The target is the PTS HPr component phosphorylation site domain, from Bacteria: MTTEKILLASVNDVKDFVSAVTTANCDIDIAADRYVIDAKSIMGIFSLDLSKPLELRINSSDANEVDAVRQKISKFIIKD
The binder is a nanobody, numbered straight along its chain, and it starts as: EVQLVESGGGLVQAGGSLRLSCVASGIITDDTVLAWYRQPPGNERDWVATIYQDETSYADSVKGRFTVSRDNAKNTLYLQMNSLEPEDTATYYCWDKNRIIWGQGTLVTVSS

Co-folded model of the target and the binder:
């Protein structure tokens, strides 16, 4: 399992994010405070507090698959 | 600028029903993400329900009892609350997540 810290600051960010992760074959989750939801569920994400960074969990042991997901959602990843 | 105004709150006995309304001064469309939140006395604001297009989602504590709906022609969001319990006592807020605005709230008090 690989984790990334992301920020989805707007409804448009959420739409772009979900479109990207839906193309992935692996399970992807978002953890926020006490919630863990399916990253491919736009309704689940809309129900989260988006003012805060979220923890993205890429559930794959295939490094190529993980890298493909990272590339698709790279603009949402928070560095440092 | 766009404002949201909640109404329909009041005092109701346990087991009763209320219908809340939230009227927007601007246009809401199928692309608008609307939600109901509530703040129990002395507690933090909790998510209640979200509606986007024809999809709805509910907090576990209200599933089967509350129904969110909207009428885009009237720029209005609704929350039908059935089988009310004292723990449903809170100020209820509607929230437009696209515009990042919410209203002033409407108080719901459920007496035993």
């Amino acid at each position: 399992m690989t984790t990334e810290k992301i920020l989805l600051a707007s409804v448009n960010d959420v739409k772009d994010f979900v479109s990207a992760v839906t193309t992935a074959n692996c399970d992807i989750d978002i953890a926020a405070d006490r919630y863990v939801i399916d990253a491919k569920s736009i309704m689940g994400i809309f129900s989260l507090d988006l003012s805060k960074p979220l923890e993205l969990r890429i559930n794959s042991s295939d490094a190529n698959e993980v890298d493909a997901v990272r590339q698709k959602i790279s603009k949402f990843i928070i560095k440092d | 600028e766009v404002q949201l105004v909640e109404s329909g709150g009041g005092l109701v006995q346990a087991g009763g029903s209320l219908r809340l309304s939230c009227v927007a001064s601007g246009i809401i469309t199928d692309d608008t993400v609307l939600a109901w939140y509530r703040q129990p006395p002395g507690n933090e604001r909790d998510w209640v329900a979200t509606i986007y297009q024809d999809e709805t989602s509910y907090a576990d504590s209200v599933k089967g009892r509350f129904t969110v709906s909207r009428d885009n022609a009237k720029n209005t969001l609704y929350l039908q609350m059935n089988s009310l319990e004292p723990e449903d006592t809170a100020t209820y807020y509607c929230w437009d997540k696209n515009r990042i605005i919410w209203g002033q709230g409407t108080l719901v008090t459920v007496s035993s």

Everything I say about structure or binding here is a computed estimate, presumably a reasonable one, and none of it has been measured at the bench.

## Round 1: E55S

We begin in the binder's CDR2, at E55. In the starting design this side chain rests against M43, a nonpolar residue in one of the target's helices. The replacement is E55S, which swaps a long, negatively charged side chain for a short, polar, neutral one.

Logged E55S. Predicted affinity for the target: maintained. The running best stays as it was, with E55 in place.

In the model, S55 still sits against M43. E55 has no charged partner on the target, so losing its charge probably costs little.

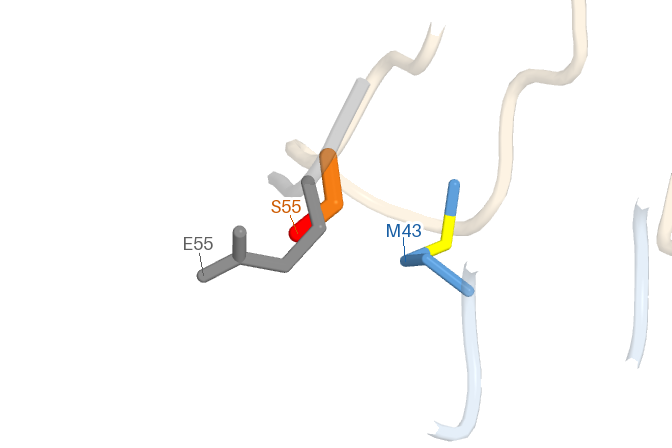
Close-up of E55S, with the old side chain in gray, the new one in orange and the target's M43 in blue. Only one of the repeated predictions is pictured each time, with dashes for its possible hydrogen bonds; the description keeps to bonds found in a majority of the models.

## Round 2: Y52F

Still in CDR2, we move to Y52. Its aromatic ring lies against three target residues, all on helices: K15, M43 and F46. The replacement is Y52F, which keeps the ring and removes only the hydroxyl group.

Against the running best, Y52F likely loses on binding, by the model's estimate. Y52 stays.

The model does not settle on a pose for F52 that it trusts, so there are no new contacts to read. The hydroxyl is all that changed, yet Y52 shows no hydrogen bond to the target. The contacts don't explain this one.

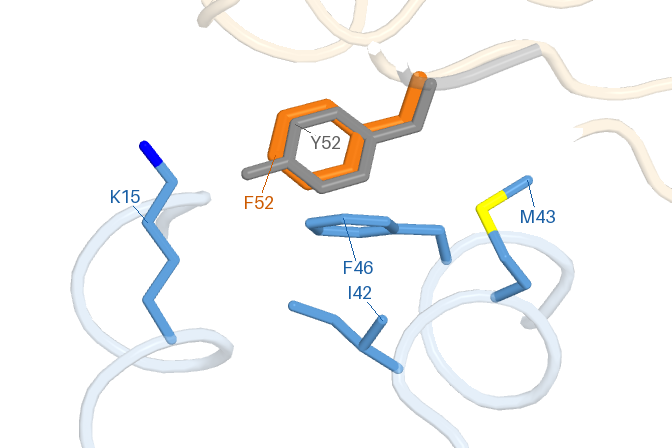
Close-up of Y52F, drawn with the target's K15, I42, M43 and F46.

## Round 3: T50S

Now T50, at the start of CDR2. It does two things in the running best: it makes contact with the target's M43, and it hydrogen-bonds to the target's S47. The replacement is T50S, which keeps a hydroxyl but drops a methyl group.

Honestly, the T50S mutant looks like a step backward in predicted binding. T50 is kept.

Again the pose is too uncertain to list contacts for S50. Serine could still hydrogen-bond, so the likelier loss is the methyl group, a small piece of nonpolar surface facing M43.

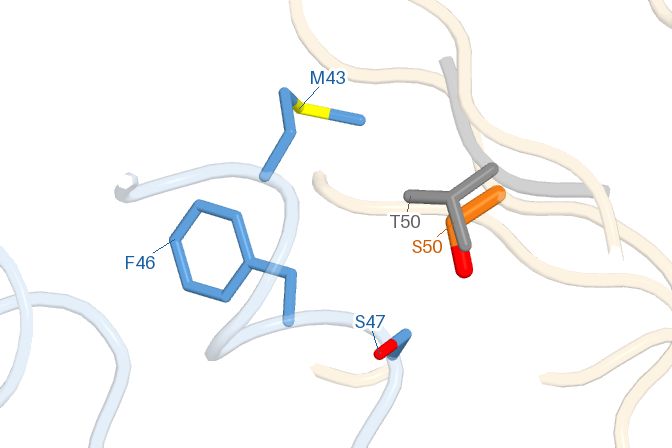
Close-up of T50S, drawn with the target's M43, F46 and S47.

## Round 4: N98K

Over to CDR3, the binder's third loop. N98 sits against V11, a nonpolar residue on a target helix. The replacement is N98K, which puts a longer, positively charged side chain in place of a neutral polar one.

N98K — the predicted call: worse. The running best keeps N98.

The model gives no trustworthy placement for K98. A plausible reason is that V11 offers a positive charge nothing to pair with, so the charge would be poorly served beside it.

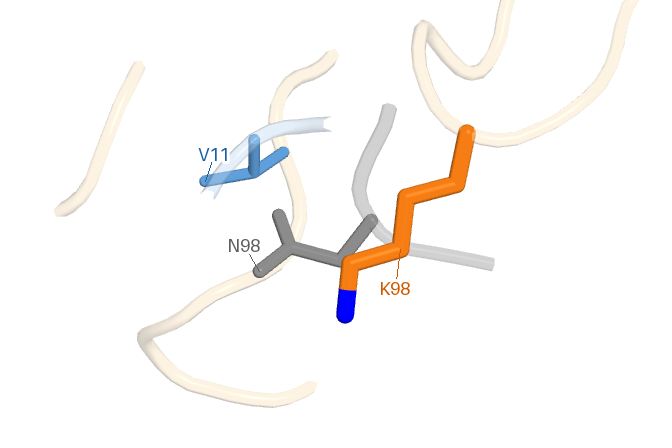
Close-up of N98K, drawn with the target's V11.

## Round 5: T50R

Back to T50, with its contact to M43 and its hydrogen bond to S47. The replacement this time is T50R, which is far larger and carries a positive charge.

If T50R is introduced into the binder, binding to the target is predicted to weaken, and by a large margin. T50 stays.

No reliable pose comes out for R50. The likely trouble is a long, charged side chain where a small one had been resting against nonpolar M43.

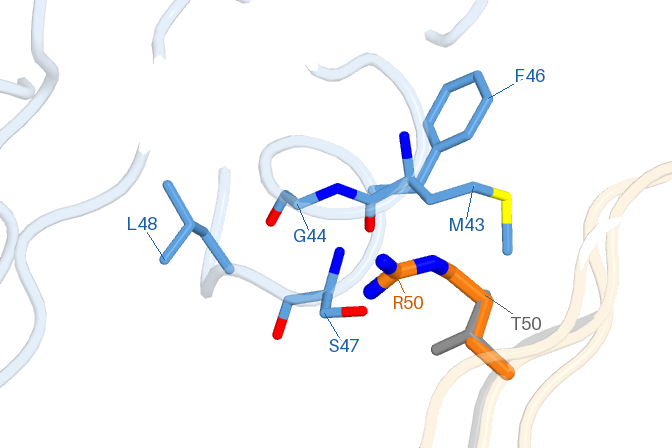
Close-up of T50R, with the variant laid onto the earlier design's pose and the target's M43, G44, F46, S47 and L48 drawn.

## Round 6: T50W

Same position, same starting contacts: M43 and the hydrogen bond to S47. The replacement is T50W, which brings in the largest of the natural side chains, aromatic and mostly nonpolar.

Variant T50W, predicted affinity: a large loss. It is not carried forward.

The model can't place W50 with confidence either. Tryptophan ought to suit a nonpolar neighbor like M43, so its sheer size is the more likely problem.

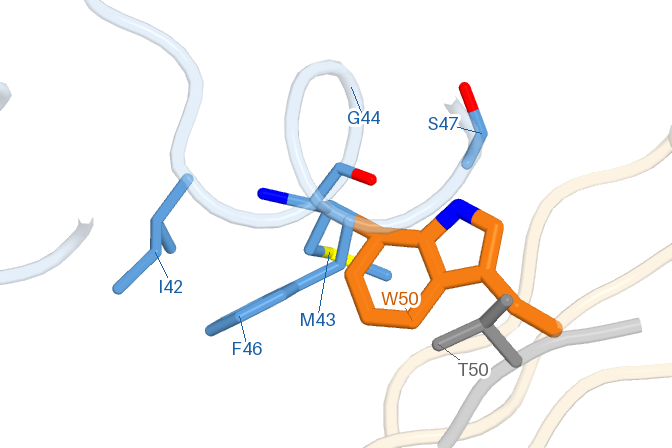
Close-up of T50W, drawn with the target's I42, M43, G44, F46 and S47.

## Round 7: T50F/T56L

This round makes two changes in CDR2 together. T50 we know: M43 and S47. T56 has only a marginal contact with M43. The replacements are T50F/T56L, one aromatic and one aliphatic, both larger and less polar than the threonines they replace.

Logged T50F/T56L. Predicted affinity for the target: worsened. Both threonines stay in the running best.

Neither new side chain gets a dependable pose. F50 cannot make the side-chain hydrogen bond that T50 made to S47, which may be part of the cost, but with two changes at once we can't assign the loss to either one.

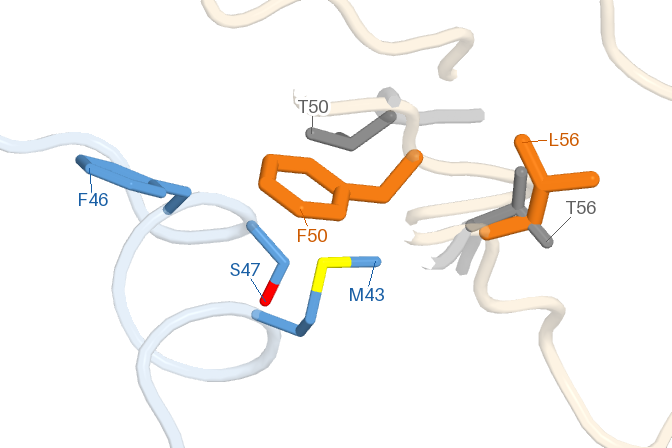
Close-up of T50F/T56L, drawn with the target's M43, F46 and S47.

## Round 8: T50Y

T50 once more, on its own, with the same contacts to M43 and S47. The replacement is T50Y, an aromatic ring that also carries a hydroxyl.

Against the running best, T50Y likely loses on binding, and the predicted gap is wide. T50 remains.

The pose for Y50 is not one the model stands behind. Having a hydroxyl evidently isn't enough, and bulk is again the simplest suspect.

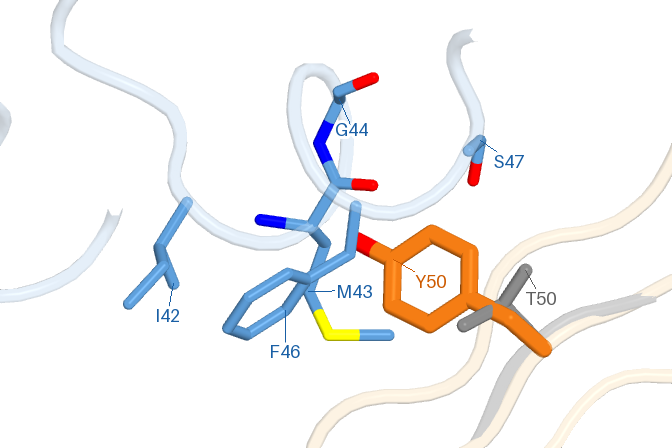
Close-up of T50Y, with the variant laid onto the earlier design's pose and the target's I42, M43, G44, F46 and S47 drawn.

## Round 9: V33A

Now CDR1. V33 is a nonpolar side chain set against two nonpolar target residues, V11 and F46, which sit on different helices. The replacement is V33A, still nonpolar but smaller.

Honestly, the V33A mutant looks like a step backward in predicted binding. V33 is kept.

There is no firm pose for A33. The likely reason is size: alanine has less nonpolar surface to offer V11 and F46.

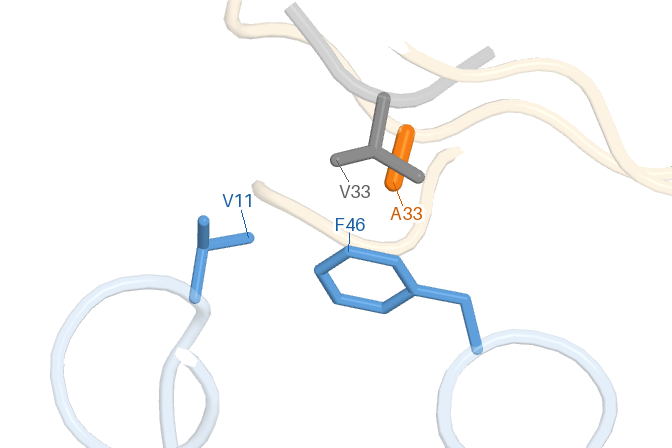
Close-up of V33A, drawn with the target's V11 and F46.

## Round 10: S57L

Near the end of CDR2 is S57, a small polar residue that touches M43. The replacement is S57L, which is larger and fully nonpolar.

S57L — the predicted call: better. It becomes the new running best, so L57 is carried forward.

L57 meets the same target residue, M43. Leucine probably buries more nonpolar surface against it than serine could.

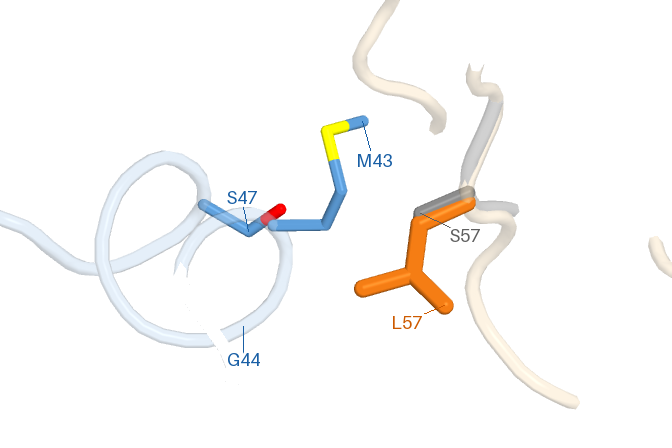
Close-up of S57L, drawn with the target's M43, G44 and S47.

## Round 11: K97M

We return to CDR3, next door to N98. K97 uses its side chain to hydrogen-bond to the target's backbone at F46 and L48. The replacement is K97M, which gives up the positive charge and those hydrogen bonds for a flexible nonpolar side chain.

If K97M is introduced into the binder, binding to the target is predicted to improve. It joins the running best, alongside L57.

M97 now nestles against V11, F46 and L50, all nonpolar. The likely reading is that this nonpolar contact is worth more here than the hydrogen bonds it replaces.

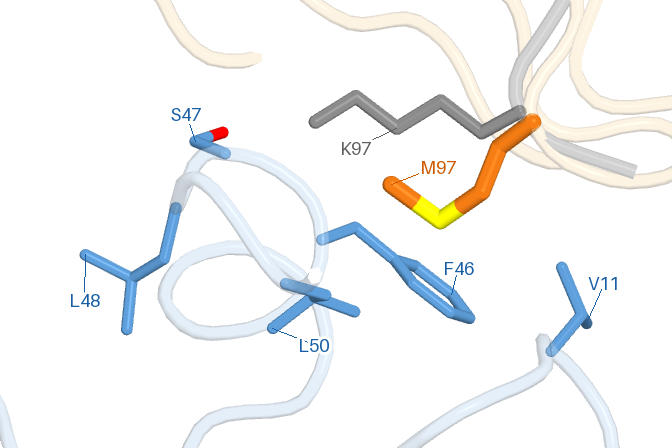
Close-up of K97M, drawn with the target's V11, F46, S47, L48 and L50.

## Round 12: Y52I/L57P

Two changes in CDR2 again, now on the updated background. Y52 lies against M43 and F46, and L57 against M43. The replacements are Y52I/L57P: an aromatic ring becomes a smaller aliphatic chain, and leucine becomes proline.

Variant Y52I/L57P, predicted affinity: a large loss. Y52 and L57 both stay.

Neither I52 nor P57 gets a pose worth trusting. Losing the aromatic ring may hurt, and proline's rigid backbone may too, but this round can't separate them.

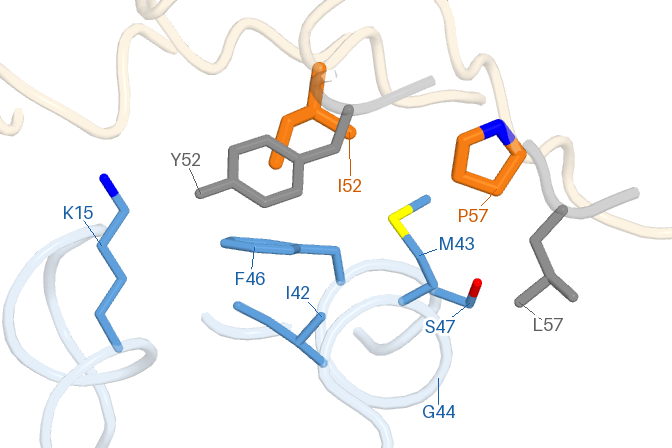
Close-up of Y52I/L57P, drawn with the target's K15, I42, M43, G44, F46 and S47.

## Round 13: Y52R

Here is Y52 alone, with its ring against M43 and F46. The replacement is Y52R, which trades the ring for a long, positively charged chain.

Logged Y52R. Predicted affinity for the target: worsened, by a lot. The running best keeps Y52.

R52 has no well-supported position in the model. The target's K15 is close to this site and is also positive, so repulsion between like charges is a reasonable guess.

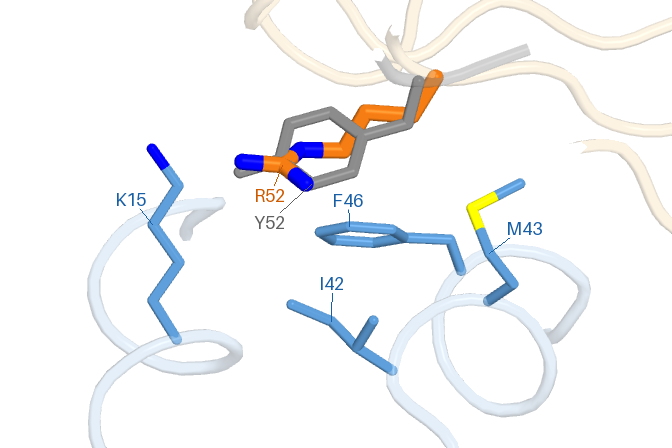
Close-up of Y52R, drawn with the target's K15, I42, M43 and F46.

## Round 14: T50V/I100K

This pair spans two loops. In CDR2, T50 still has its contact with M43 and its hydrogen bond to S47. In CDR3, I100 just grazes A9, in a loop of the target. The replacements are T50V/I100K: valine is close to threonine in size but has no hydroxyl, and lysine brings a positive charge.

Against the running best, T50V/I100K likely wins on binding, as predicted. Both changes are carried forward, with L57 and M97.

V50 makes only light contact with M43 and F46, and the hydrogen bond to S47 is gone. K100, meanwhile, hydrogen-bonds through its side chain to the backbone of A9. That new bond may be what pays for the lost one, though the two changes were never tried apart.

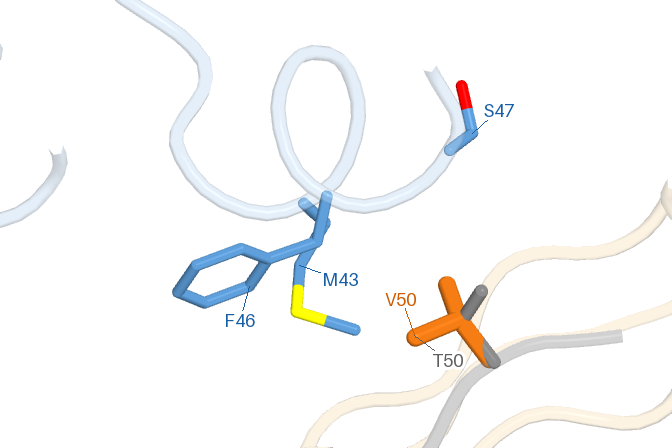
Close-up of T50V from the T50V/I100K pair, drawn with the target's M43, F46 and S47.

## Round 15: V33A

We come back to V33 in CDR1, still set against V11 and F46, but now on a background with four changes. The replacement is V33A, as before.

Honestly, the V33A mutant looks like a step backward, and a big one by prediction. V33 stays.

This time we can see the contacts. A33 keeps F46 but loses V11. Elsewhere, Y52 lets go of K15 and M97 lets go of L50. The smaller side chain probably leaves V11 poorly covered, and the modelled losses extend beyond position 33.

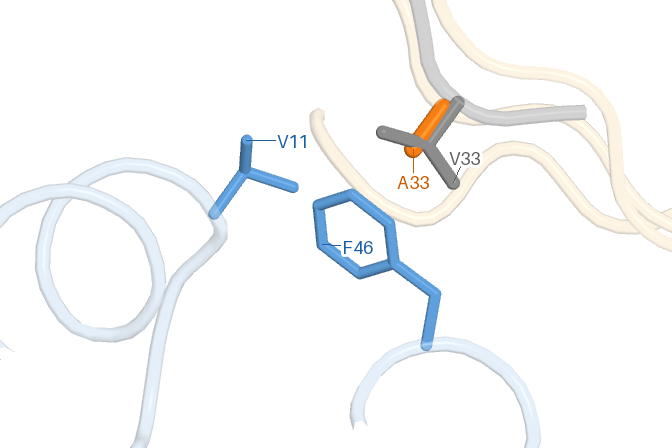
Close-up of V33A on the updated background, drawn with the target's V11 and F46.

## Round 16: V50T/K100F

Both positions from the CDR2 and CDR3 pair change again. V50 has its light contact with M43 and F46, and K100 its hydrogen bond to the backbone of A9. The replacements are V50T/K100F: the original threonine returns at 50, and an aromatic ring goes in at 100.

V50T/K100F — the predicted call: worse. The running best keeps V50 and K100.

T50 regains both its contact with M43 and its hydrogen bond to S47, while F100 only brushes A9. Since position 50 recovers its contacts, the lost hydrogen bond at 100 is the likelier cost, but the pair doesn't prove it.

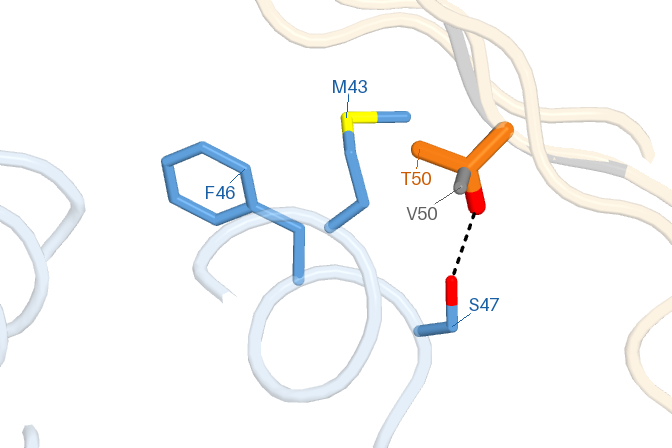
Close-up of V50T from the V50T/K100F pair, drawn with the target's M43, F46 and S47.

## The final design

The overall best is the running best we now hold. It differs from the start by T50V, S57L, K97M and I100K, and its predicted binding is far better than the starting design's. The model is confident in this interface, which also shows a salt bridge between the binder's D46 and the target's R34 that the starting interface did not list.

The final nanobody: EVQLVESGGGLVQAGGSLRLSCVASGIITDDTVLAWYRQPPGNERDWVAVIYQDETLYADSVKGRFTVSRDNAKNTLYLQMNSLEPEDTATYYCWDMNRKIWGQGTLVTVSS

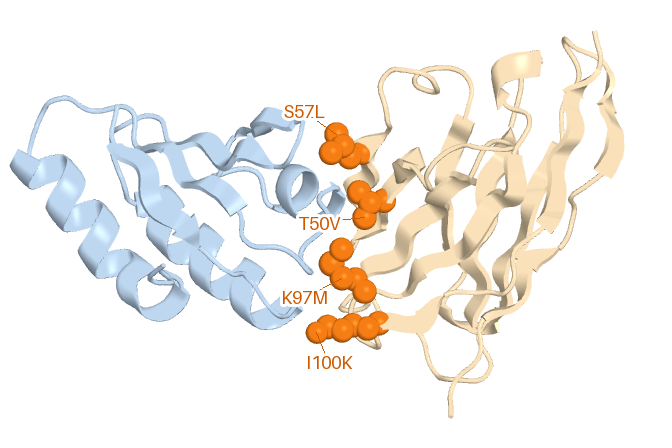
The whole final complex, with the target in pale blue, the binder in pale orange and the side chains that differ from the start as orange spheres.

## What this target wants from a binder

The predictions favor a binder that covers a nonpolar patch built around V11, M43 and F46, with L50 at its edge.

Position 33 wants a nonpolar side chain bigger than alanine, since V33A loses on both backgrounds. Position 97 favors methionine over lysine, and position 57 favors leucine over serine. Position 52 wants its tyrosine: phenylalanine and arginine both lose, and isoleucine loses in company with a proline at 57.

Position 50 wants something small. Arginine, tryptophan and tyrosine lose badly there, and phenylalanine loses alongside T56L. Small isn't sufficient, though, because serine loses too. Valine appears in the best design, but only ever together with K100, so its own contribution is open. The same doubt covers K100, whose hydrogen bond to A9 looks useful without having been isolated.

Position 98 prefers asparagine to lysine. Position 55 seems tolerant, as serine does about as well as glutamate.

Charge pays where it has a partner: the binder's D31 pairs with K15 and its D46 with R34, though neither was varied. What the predictions advise against is bulk at 50, trimming at 33, and positive charge at 50, 52 or 98.